# A nanobody against a Bacillales sulfurtransferase

The target is a rhodanese-related sulfurtransferase from Bacillales.

Target sequence, possibly one domain of the protein: MDILNWLEHWFHNNCNGDWEHCHGIRIGTLDNPGWCVEISLFETYLEDSPFRNVKIERSNDDWIHCTAEDNVFKGYGGVKNLEEILNIFRKWASG

Starting nanobody, numbered sequentially like the target: QVQLQESGGGLVQAGGSLRLSCAGSGRLSDINVMAWFRQAPGKEREFVSSIWWSDGLTVYRDSVKGRFTIARDNAANAVYLQMNSLKPEDTAVYYCAAYDGEGALTYWGQGTQVTVSS

This is the structural model for those sequences.
């Protein structure tokens, strides 16, 4: 399953009439430039689950920083790293 | 498909104990996490505990740590929630869930009522 389809299904499976209104998923851009991904873990099976922080720096345009603090997955990366950030989340959620 | 059936709910006095069971059937080989959620009347469903199949990692919401224990029985394809030192605020319908993380699929049981009287 490709990563966008996987994320859509993961999102849909967490919808309960409230989660998608109060929590949900946000994807945006950084001024550096780059990508910011925030996924709420509240009321999901990932709530309070340990995550090993990821820090990868290959170049100024190719880097990733992922954490999961306070029940929010936060992935930051360079301009070409969006899919890779989402796959880091997928691997953790599928572990 | 995966089917889940909860059992073990009931009425208990505060300070008492209950053990919930969740029996799974069907294609269980793809399941990476099983979890317990609960929902009290007028409130949203909340996470209680999970067990990860690959390494046996257990996770608990803070309000139940030290009182609840999740365990699995691979031979019986079952997950248990031992609930000790029960409080009235633990009153809820408890749901078992199974997750196929790679398929992004979730399976739910029908729920079992737990009522804790003061």
């Amino acid at each position: 399953m490709d990563i966008l389809n996987w994320l859509e299904h993961w999102f849909h499976n967490n919808c309960n009439g409230d989660w998608e209104h109060c929590h949900g998923i946000r994807i945006g851009t950084l001024d550096n430039p780059g990508w910011c991904v925030e996924i709420s873990l509240f009321e999901t099976y990932l709530e309070d689950s340990p995550f090993r922080n990821v820090k990868i720096e290959r170049s100024n345009d190719d880097w990733i920083h992922c954490t999961a603090e306070d029940n929010v997955f936060k992935g930051y990366g360079g301009v070409k790293n969006l899919e890779e950030i989402l796959n880091i989340f997928r691997k953790w959620a599928s572990g | 498909q995966v089917q889940l059936q909860e059992s073990g709910g009931g009425l208990v006095q505060a300070g008492g104990s209950l053990r919930l069971s969740c029996a799974g059937s069907g294609r269980l080989s793809d399941i990476n996490v099983m979890a317990w959620f609960r929902q009290a009347p007028g409130k949203e469903r909340e996470f209680v505990s999970s067990i990860w199949w690959s390494d046996g990692l257990t996770v608990y919401r803070d309000s139940v740590k030290g009182r609840f224990t999740i365990a699995r029985d691979n031979a019986a394809n079952a997950v248990y929630l031992q609930m000790n030192s029960l409080k009235p605020e633990d009153t809820a319908v408890y749901y078992c869930a199974a997750y196929d993380g790679e398929g992004a699929l979730t399976y739910w049981g029908q729920g079992t009522q737990v009522t804790v009287s003061s």

All structures and effects on binding described here come from computation, not from experiment.

## CDR1 and CDR3 around the target's Ser94 and Tyr45

The first variant pairs Asn32His in the binder's CDR1 with Gly101Met in CDR3, and the modelled interface deteriorates sharply. In the starting design, our baseline, Asn32 hydrogen-bonds to the backbone of the target's Ala93 and Ser94, while the Gly101 backbone bonds to the target's Trp6 and Ser94. The variant has no reliable pose. Either larger side chain could disturb these bonds.

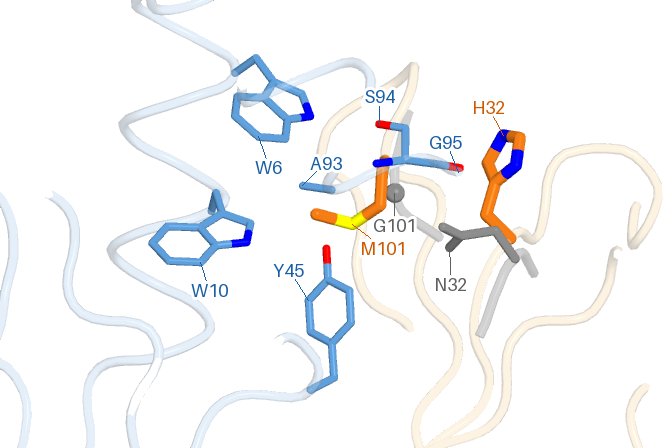
Asn32His and Gly101Met near the target's Trp6, Ala93 and Ser94, with old side chains gray, new ones orange and target residues blue. Here and below, any dashes link polar atoms that lie close in one sampled model; the discussion ignores those that don't recur across predictions.

Val33Phe, in CDR1, brings a large predicted loss. The compact valine rests against the target's Tyr45, whereas phenylalanine leaves the complex without a dependable model. Its ring may be too bulky for the space.

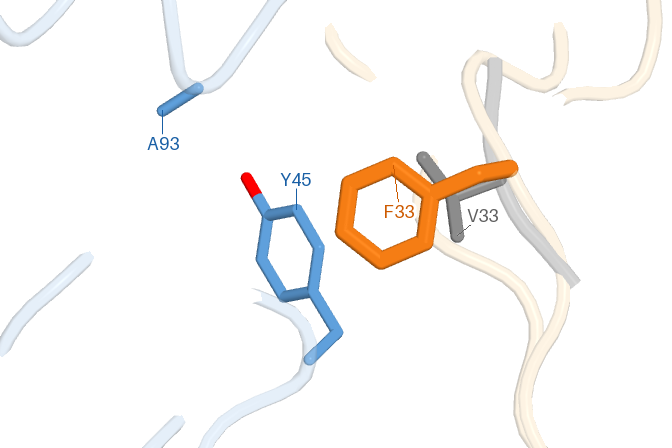
Val33Phe laid onto the earlier design's pose, beside the target's Tyr45 and Ala93.

Two CDR3 substitutions, Tyr99Ser and Gly103Pro, are together predicted to be strongly deleterious. The binder's Tyr99 lies against the target's Tyr45, and Gly103 grazes the target's Met1 and His9. No convincing pose emerges for the variant. Serine gives up an aromatic surface and proline restricts the loop, so either could be responsible.

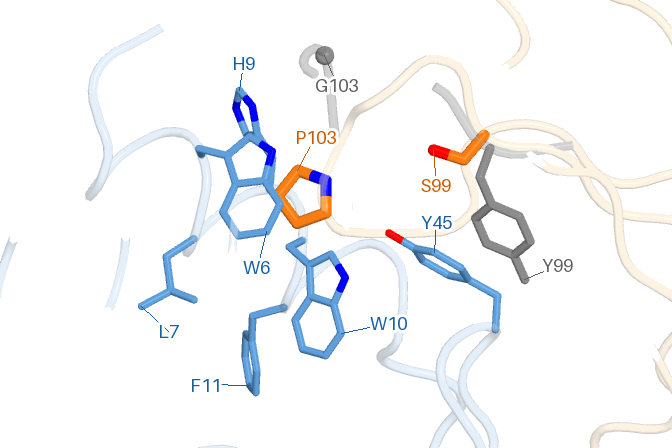
Tyr99Ser and Gly103Pro laid onto the earlier design's pose, with target residues including Trp6, His9 and Tyr45.

With Tyr99Phe and Leu105Glu, both in CDR3, the modelled interface improves. Phenylalanine meets the target's Tyr45 as tyrosine does, and glutamate only brushes the target's Asn13, like the leucine before it. The contacts therefore neither explain the gain nor show which substitution supplies it. Both are carried into the new baseline.

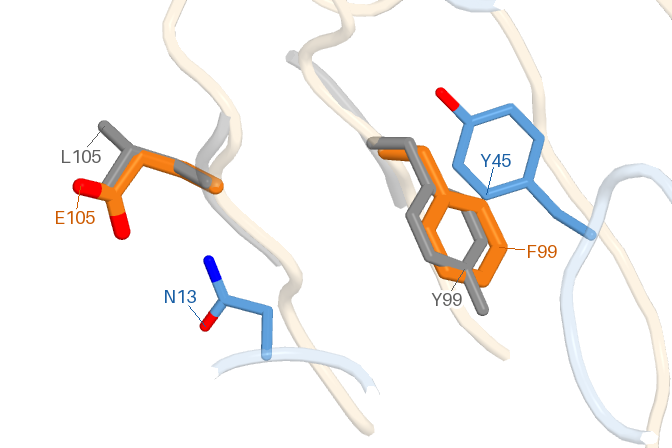
Tyr99Phe and Leu105Glu with the target's Tyr45 and Asn13.

Gly101Pro is inferior to this baseline by the score. Proline keeps the backbone hydrogen bond to the target's Trp6 but trades the one to Ser94 for packing. The binder's Glu102 also stops packing against Ser94. New contacts, from the binder's Phe47, Phe99 and Thr106 to the target's Tyr45, Trp10 and Asn13 respectively, do not compensate. Proline has no backbone NH to donate, which may account for the missing bond.

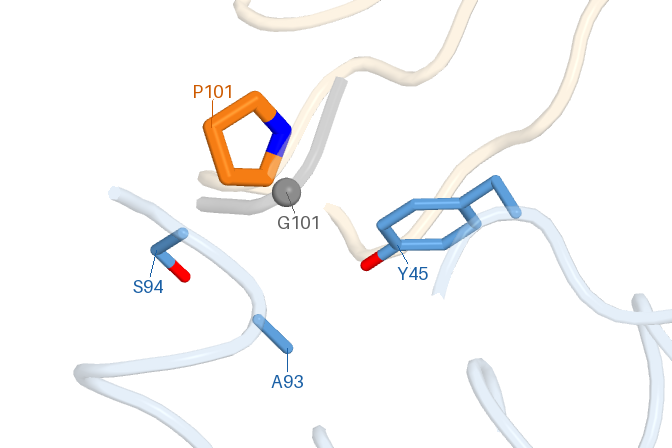
Gly101Pro beside the target's Tyr45, Ala93 and Ser94.

Phe99Glu is predicted to destabilize the complex severely. The ring that leans on the target's Tyr45 gives way to a carboxylate, and the binder can no longer be placed with confidence. A charged group is probably a poor replacement on an aromatic surface, especially if it must shed water.

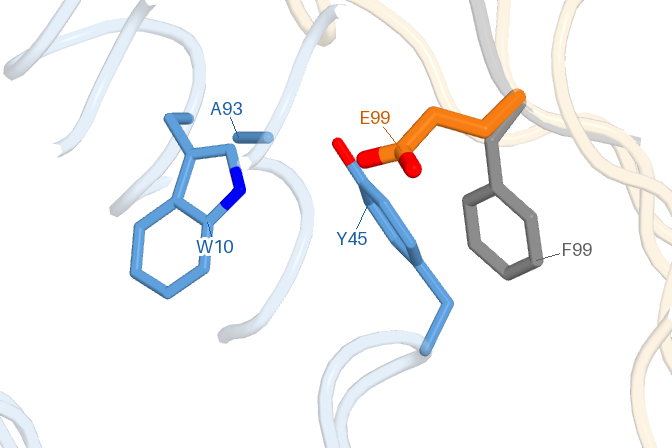
Phe99Glu laid onto the earlier design's pose, near the target's Trp10, Tyr45 and Ala93.

## CDR1 and CDR2 at the end of the target chain

A large predicted loss follows Asn32Ala. In the baseline, Asn32 hydrogen-bonds to the backbone of the target's Ala93 and packs against Ser94, near the end of a helix. Alanine cannot make that side-chain bond and hardly reaches Ser94, and the binder's Glu102 loses its packing there too. Helix ends expose backbone carbonyls, which plausibly makes an amide a good partner.

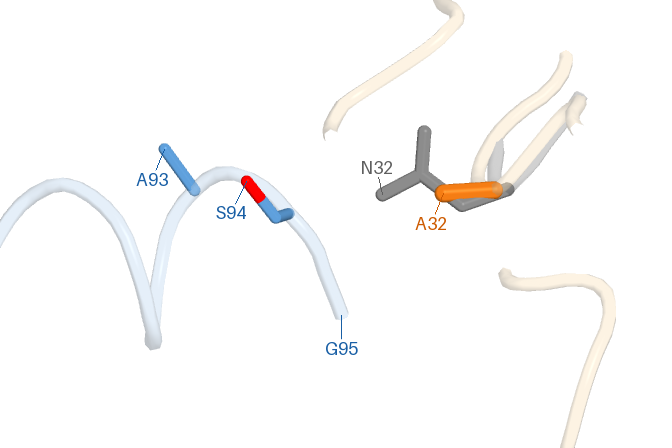
Asn32Ala with the target's Ala93, Ser94 and Gly95.

Ser54Ala, in CDR2, is predicted to be neutral. Serine only skims the target's Gly95 in this baseline, and alanine has no consistent contact. The hydroxyl seems to contribute little, and the baseline keeps its serine.

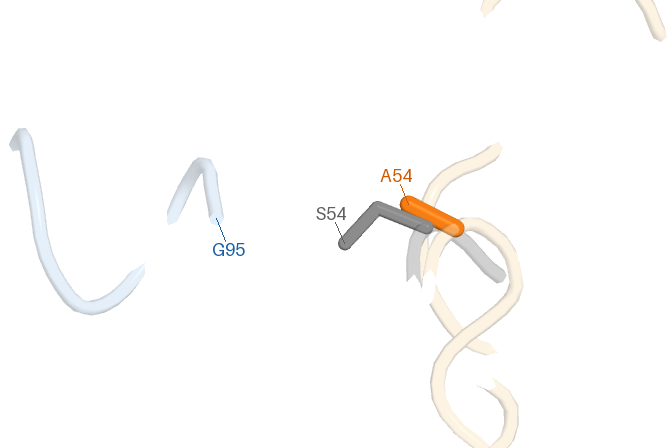
Ser54Ala next to the target's Gly95.

## The CDR3 loop and neighboring CDR1

Combining Phe99Ser with Gly101Ala makes the modelled interface deteriorate drastically. The binder's Phe99 ring ordinarily contacts the target's Tyr45, and the Gly101 backbone bonds to the target's Trp6 and Ser94. The variant yields no trustworthy pose. Losing the ring could be enough, so this says little about alanine alone.

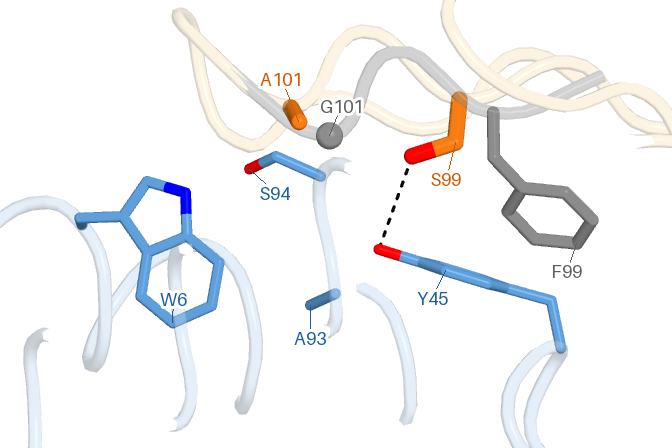
Phe99Ser and Gly101Ala among the target's Trp6, Tyr45, Ala93 and Ser94.

Gly101Glu with Thr106Ile is far inferior by the score. The substitutions affect the binder's backbone bonds to the target's Trp6 and Ser94, and its threonine resting on the target's Asn13. With the variant's placement uncertain, the cost of adding a charge cannot be separated from that of removing a hydroxyl.

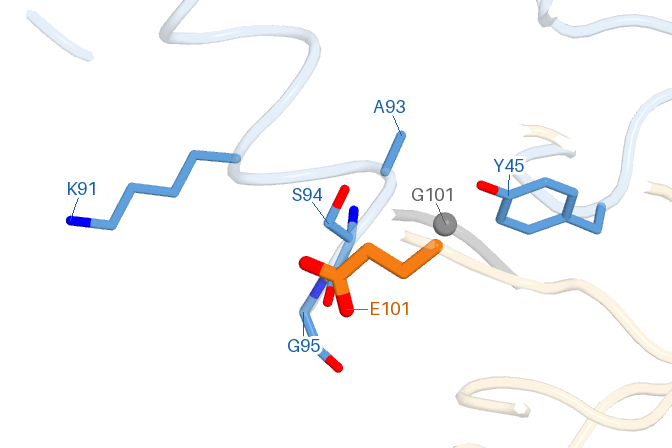
Gly101Glu laid onto the earlier design's pose, with target residues including Tyr45, Ala93 and Ser94.

Asn32Gly is predicted to be highly deleterious. It removes the side chain that reaches the target's Ala93 and Ser94, and no reliable pose remains. Together with the alanine result, this suggests that making room here cannot replace the amide's hydrogen bond.

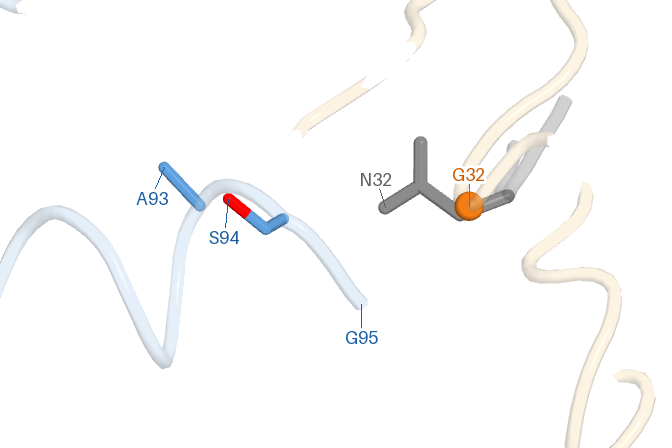
Asn32Gly facing the target's Ala93, Ser94 and Gly95.

Reverting one position with Phe99Tyr gives a predicted loss. Both rings contact the target's Tyr45, so the contacts do not reveal why. Because the binder's Glu105 stays in place, however, this variant isolates a preference for phenylalanine. Tyrosine's hydroxyl may be partly buried without a good partner.

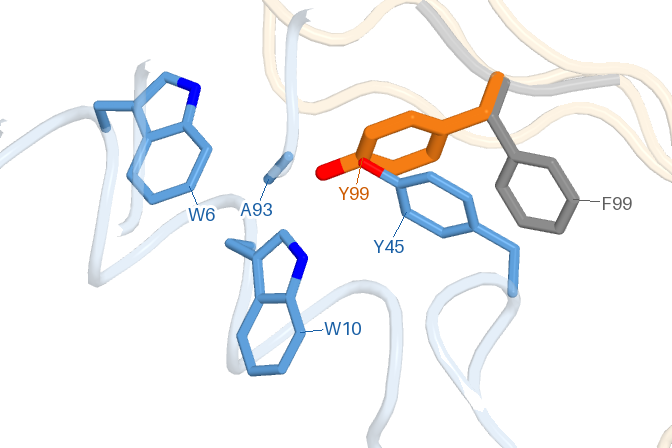
Phe99Tyr with the target's Trp6, Trp10, Tyr45 and Ala93.

## CDR2 along the target's loop

Val59Leu adds just one carbon, yet the modelled interface deteriorates greatly. Valine sits against the target's Asp48 and Ser49, while leucine keeps only Ser49. The binder's framework residue Phe37 also loses contact with the target's Thr44. The longer side chain may shift how the nanobody seats against this loop.

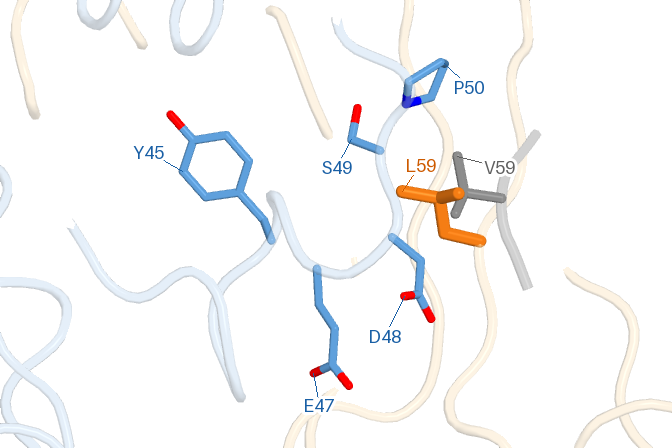
Val59Leu along the target's Glu47, Asp48, Ser49 and Pro50.

## CDR3 beside the target's Trp6

On its own, Gly101Asn is predicted to destabilize the complex badly. Glycine's backbone bonds to the target's Trp6 and Ser94, but with asparagine no credible pose is found. Since proline also does worse, glycine's small size or conformational freedom probably helps the loop make both bonds.

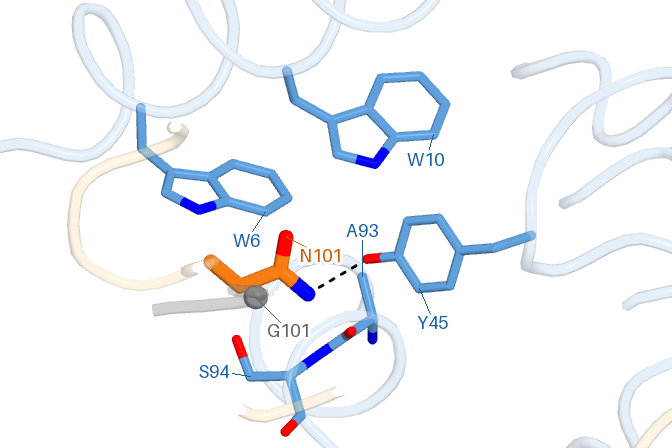
Gly101Asn with target residues including Trp6, Trp10 and Ser94.

The adjacent substitutions Gly101Ile and Glu102Asp bring another large predicted loss. Both original residues contact the target's Ser94, with Gly101 also bonding to the target's Trp6, and the variant cannot be positioned dependably. Branched isoleucine is a plausible cause, though the shorter aspartate may contribute.

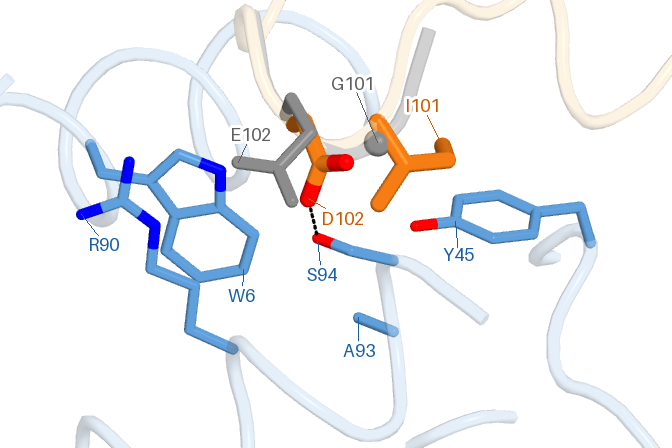
Gly101Ile and Glu102Asp near the target's Trp6, Arg90 and Ser94.

Gly103Asn is predicted to be beneficial and joins the baseline. Where glycine grazes only the target's Met1, asparagine lightly touches Met1, Trp6 and His9. Elsewhere the binder's Phe47 gains packing against the target's Tyr45, while the binder's Glu102 loses its packing against Ser94. The direct contacts are faint, so the benefit may come from a small adjustment of the loop.

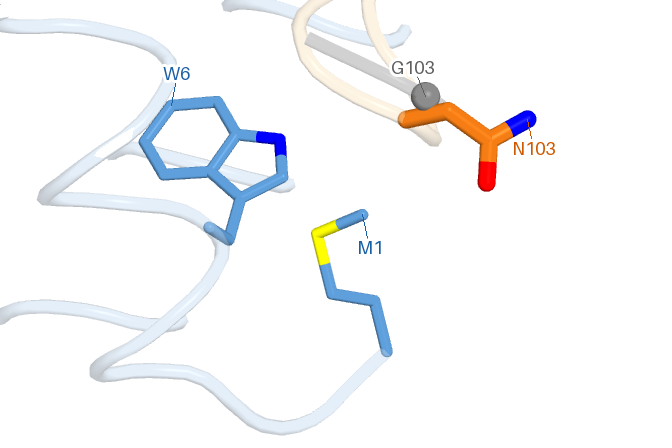
Gly103Asn beside the target's Met1 and Trp6.

## CDR1 and CDR2 from the target's Ala93 to Pro50

Asn32Asp with Val33Ile is much inferior to the updated baseline by the score. Aspartate still packs against the target's Ser94 but loses the bond to Ala93, as expected if that bond needs asparagine's donor group. Isoleucine retains the target's Tyr45 and also reaches Gly95. The binder's Phe37 gains contact with Tyr45 while its Trp52 loses it, and Glu102 loses a backbone bond to Ser94. Either substitution could drive this rearrangement.

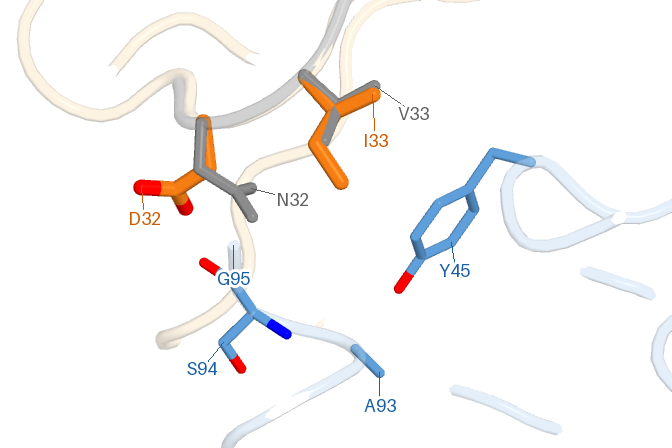
Asn32Asp and Val33Ile with the target's Tyr45, Ala93, Ser94 and Gly95.

For Leu57Arg, in CDR2, the predicted loss is large. Leucine lies against the target's Pro50, whereas arginine finds no lasting contact. Although the target's loop carries acidic residues, this position seems better served by a nonpolar surface against the proline ring.

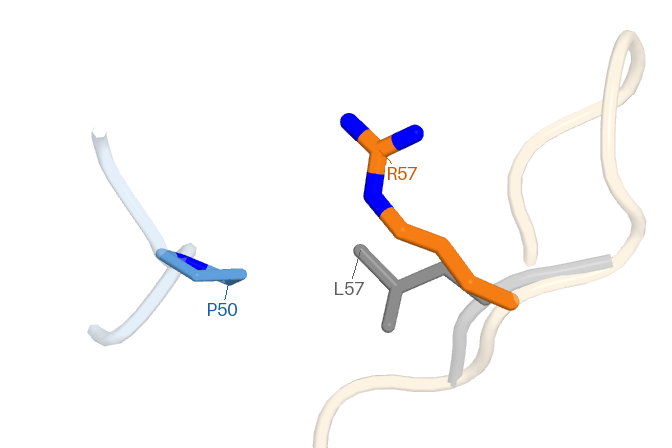
Leu57Arg beside the target's Pro50.

## What this target wants from a binder

The best design carries Tyr99Phe, Gly103Asn and Leu105Glu. It is far superior to the start by the score, although its predicted interface is only moderately confident.

Final sequence: QVQLQESGGGLVQAGGSLRLSCAGSGRLSDINVMAWFRQAPGKEREFVSSIWWSDGLTVYRDSVKGRFTIARDNAANAVYLQMNSLKPEDTAVYYCAAFDGENAETYWGQGTQVTVSS

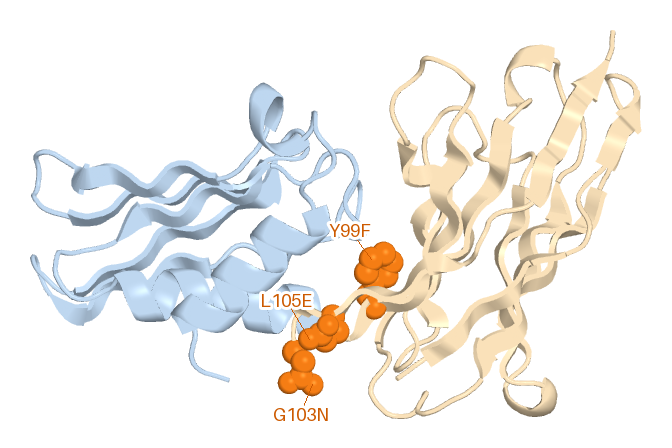
The whole final complex, with the target pale blue, the binder pale orange and side chains that differ from the start as orange spheres.

The predictions favor a close nonpolar fit around the target's Tyr45, supplied by the binder's Val33, Phe47, Trp52 and Phe99. Position 99 does best with phenylalanine, and position 33 with compact valine. Further along that target loop, the models prefer the binder's Val59 against Asp48 and Ser49, and its Leu57 against Pro50.

At the target's terminal helix, the predictions favor precise hydrogen bonding. The binder's Asn32 offers an amide to the target's Ala93, the Gly101 backbone links Trp6 and Ser94, and the Glu102 backbone bonds to Arg90 and Ser94. Nearby, the binder's Ala104 nestles against the target's Trp6, His9 and Trp10, though it was never varied. Asparagine is preferred to glycine at binder position 103, while the separate value of Glu105 is unresolved.

The models argue against replacing Asn32 or Gly101, adding bulk at 33 or 59, and putting glutamate at 99 or arginine at 57. Even small departures from these side chains can bring large predicted losses.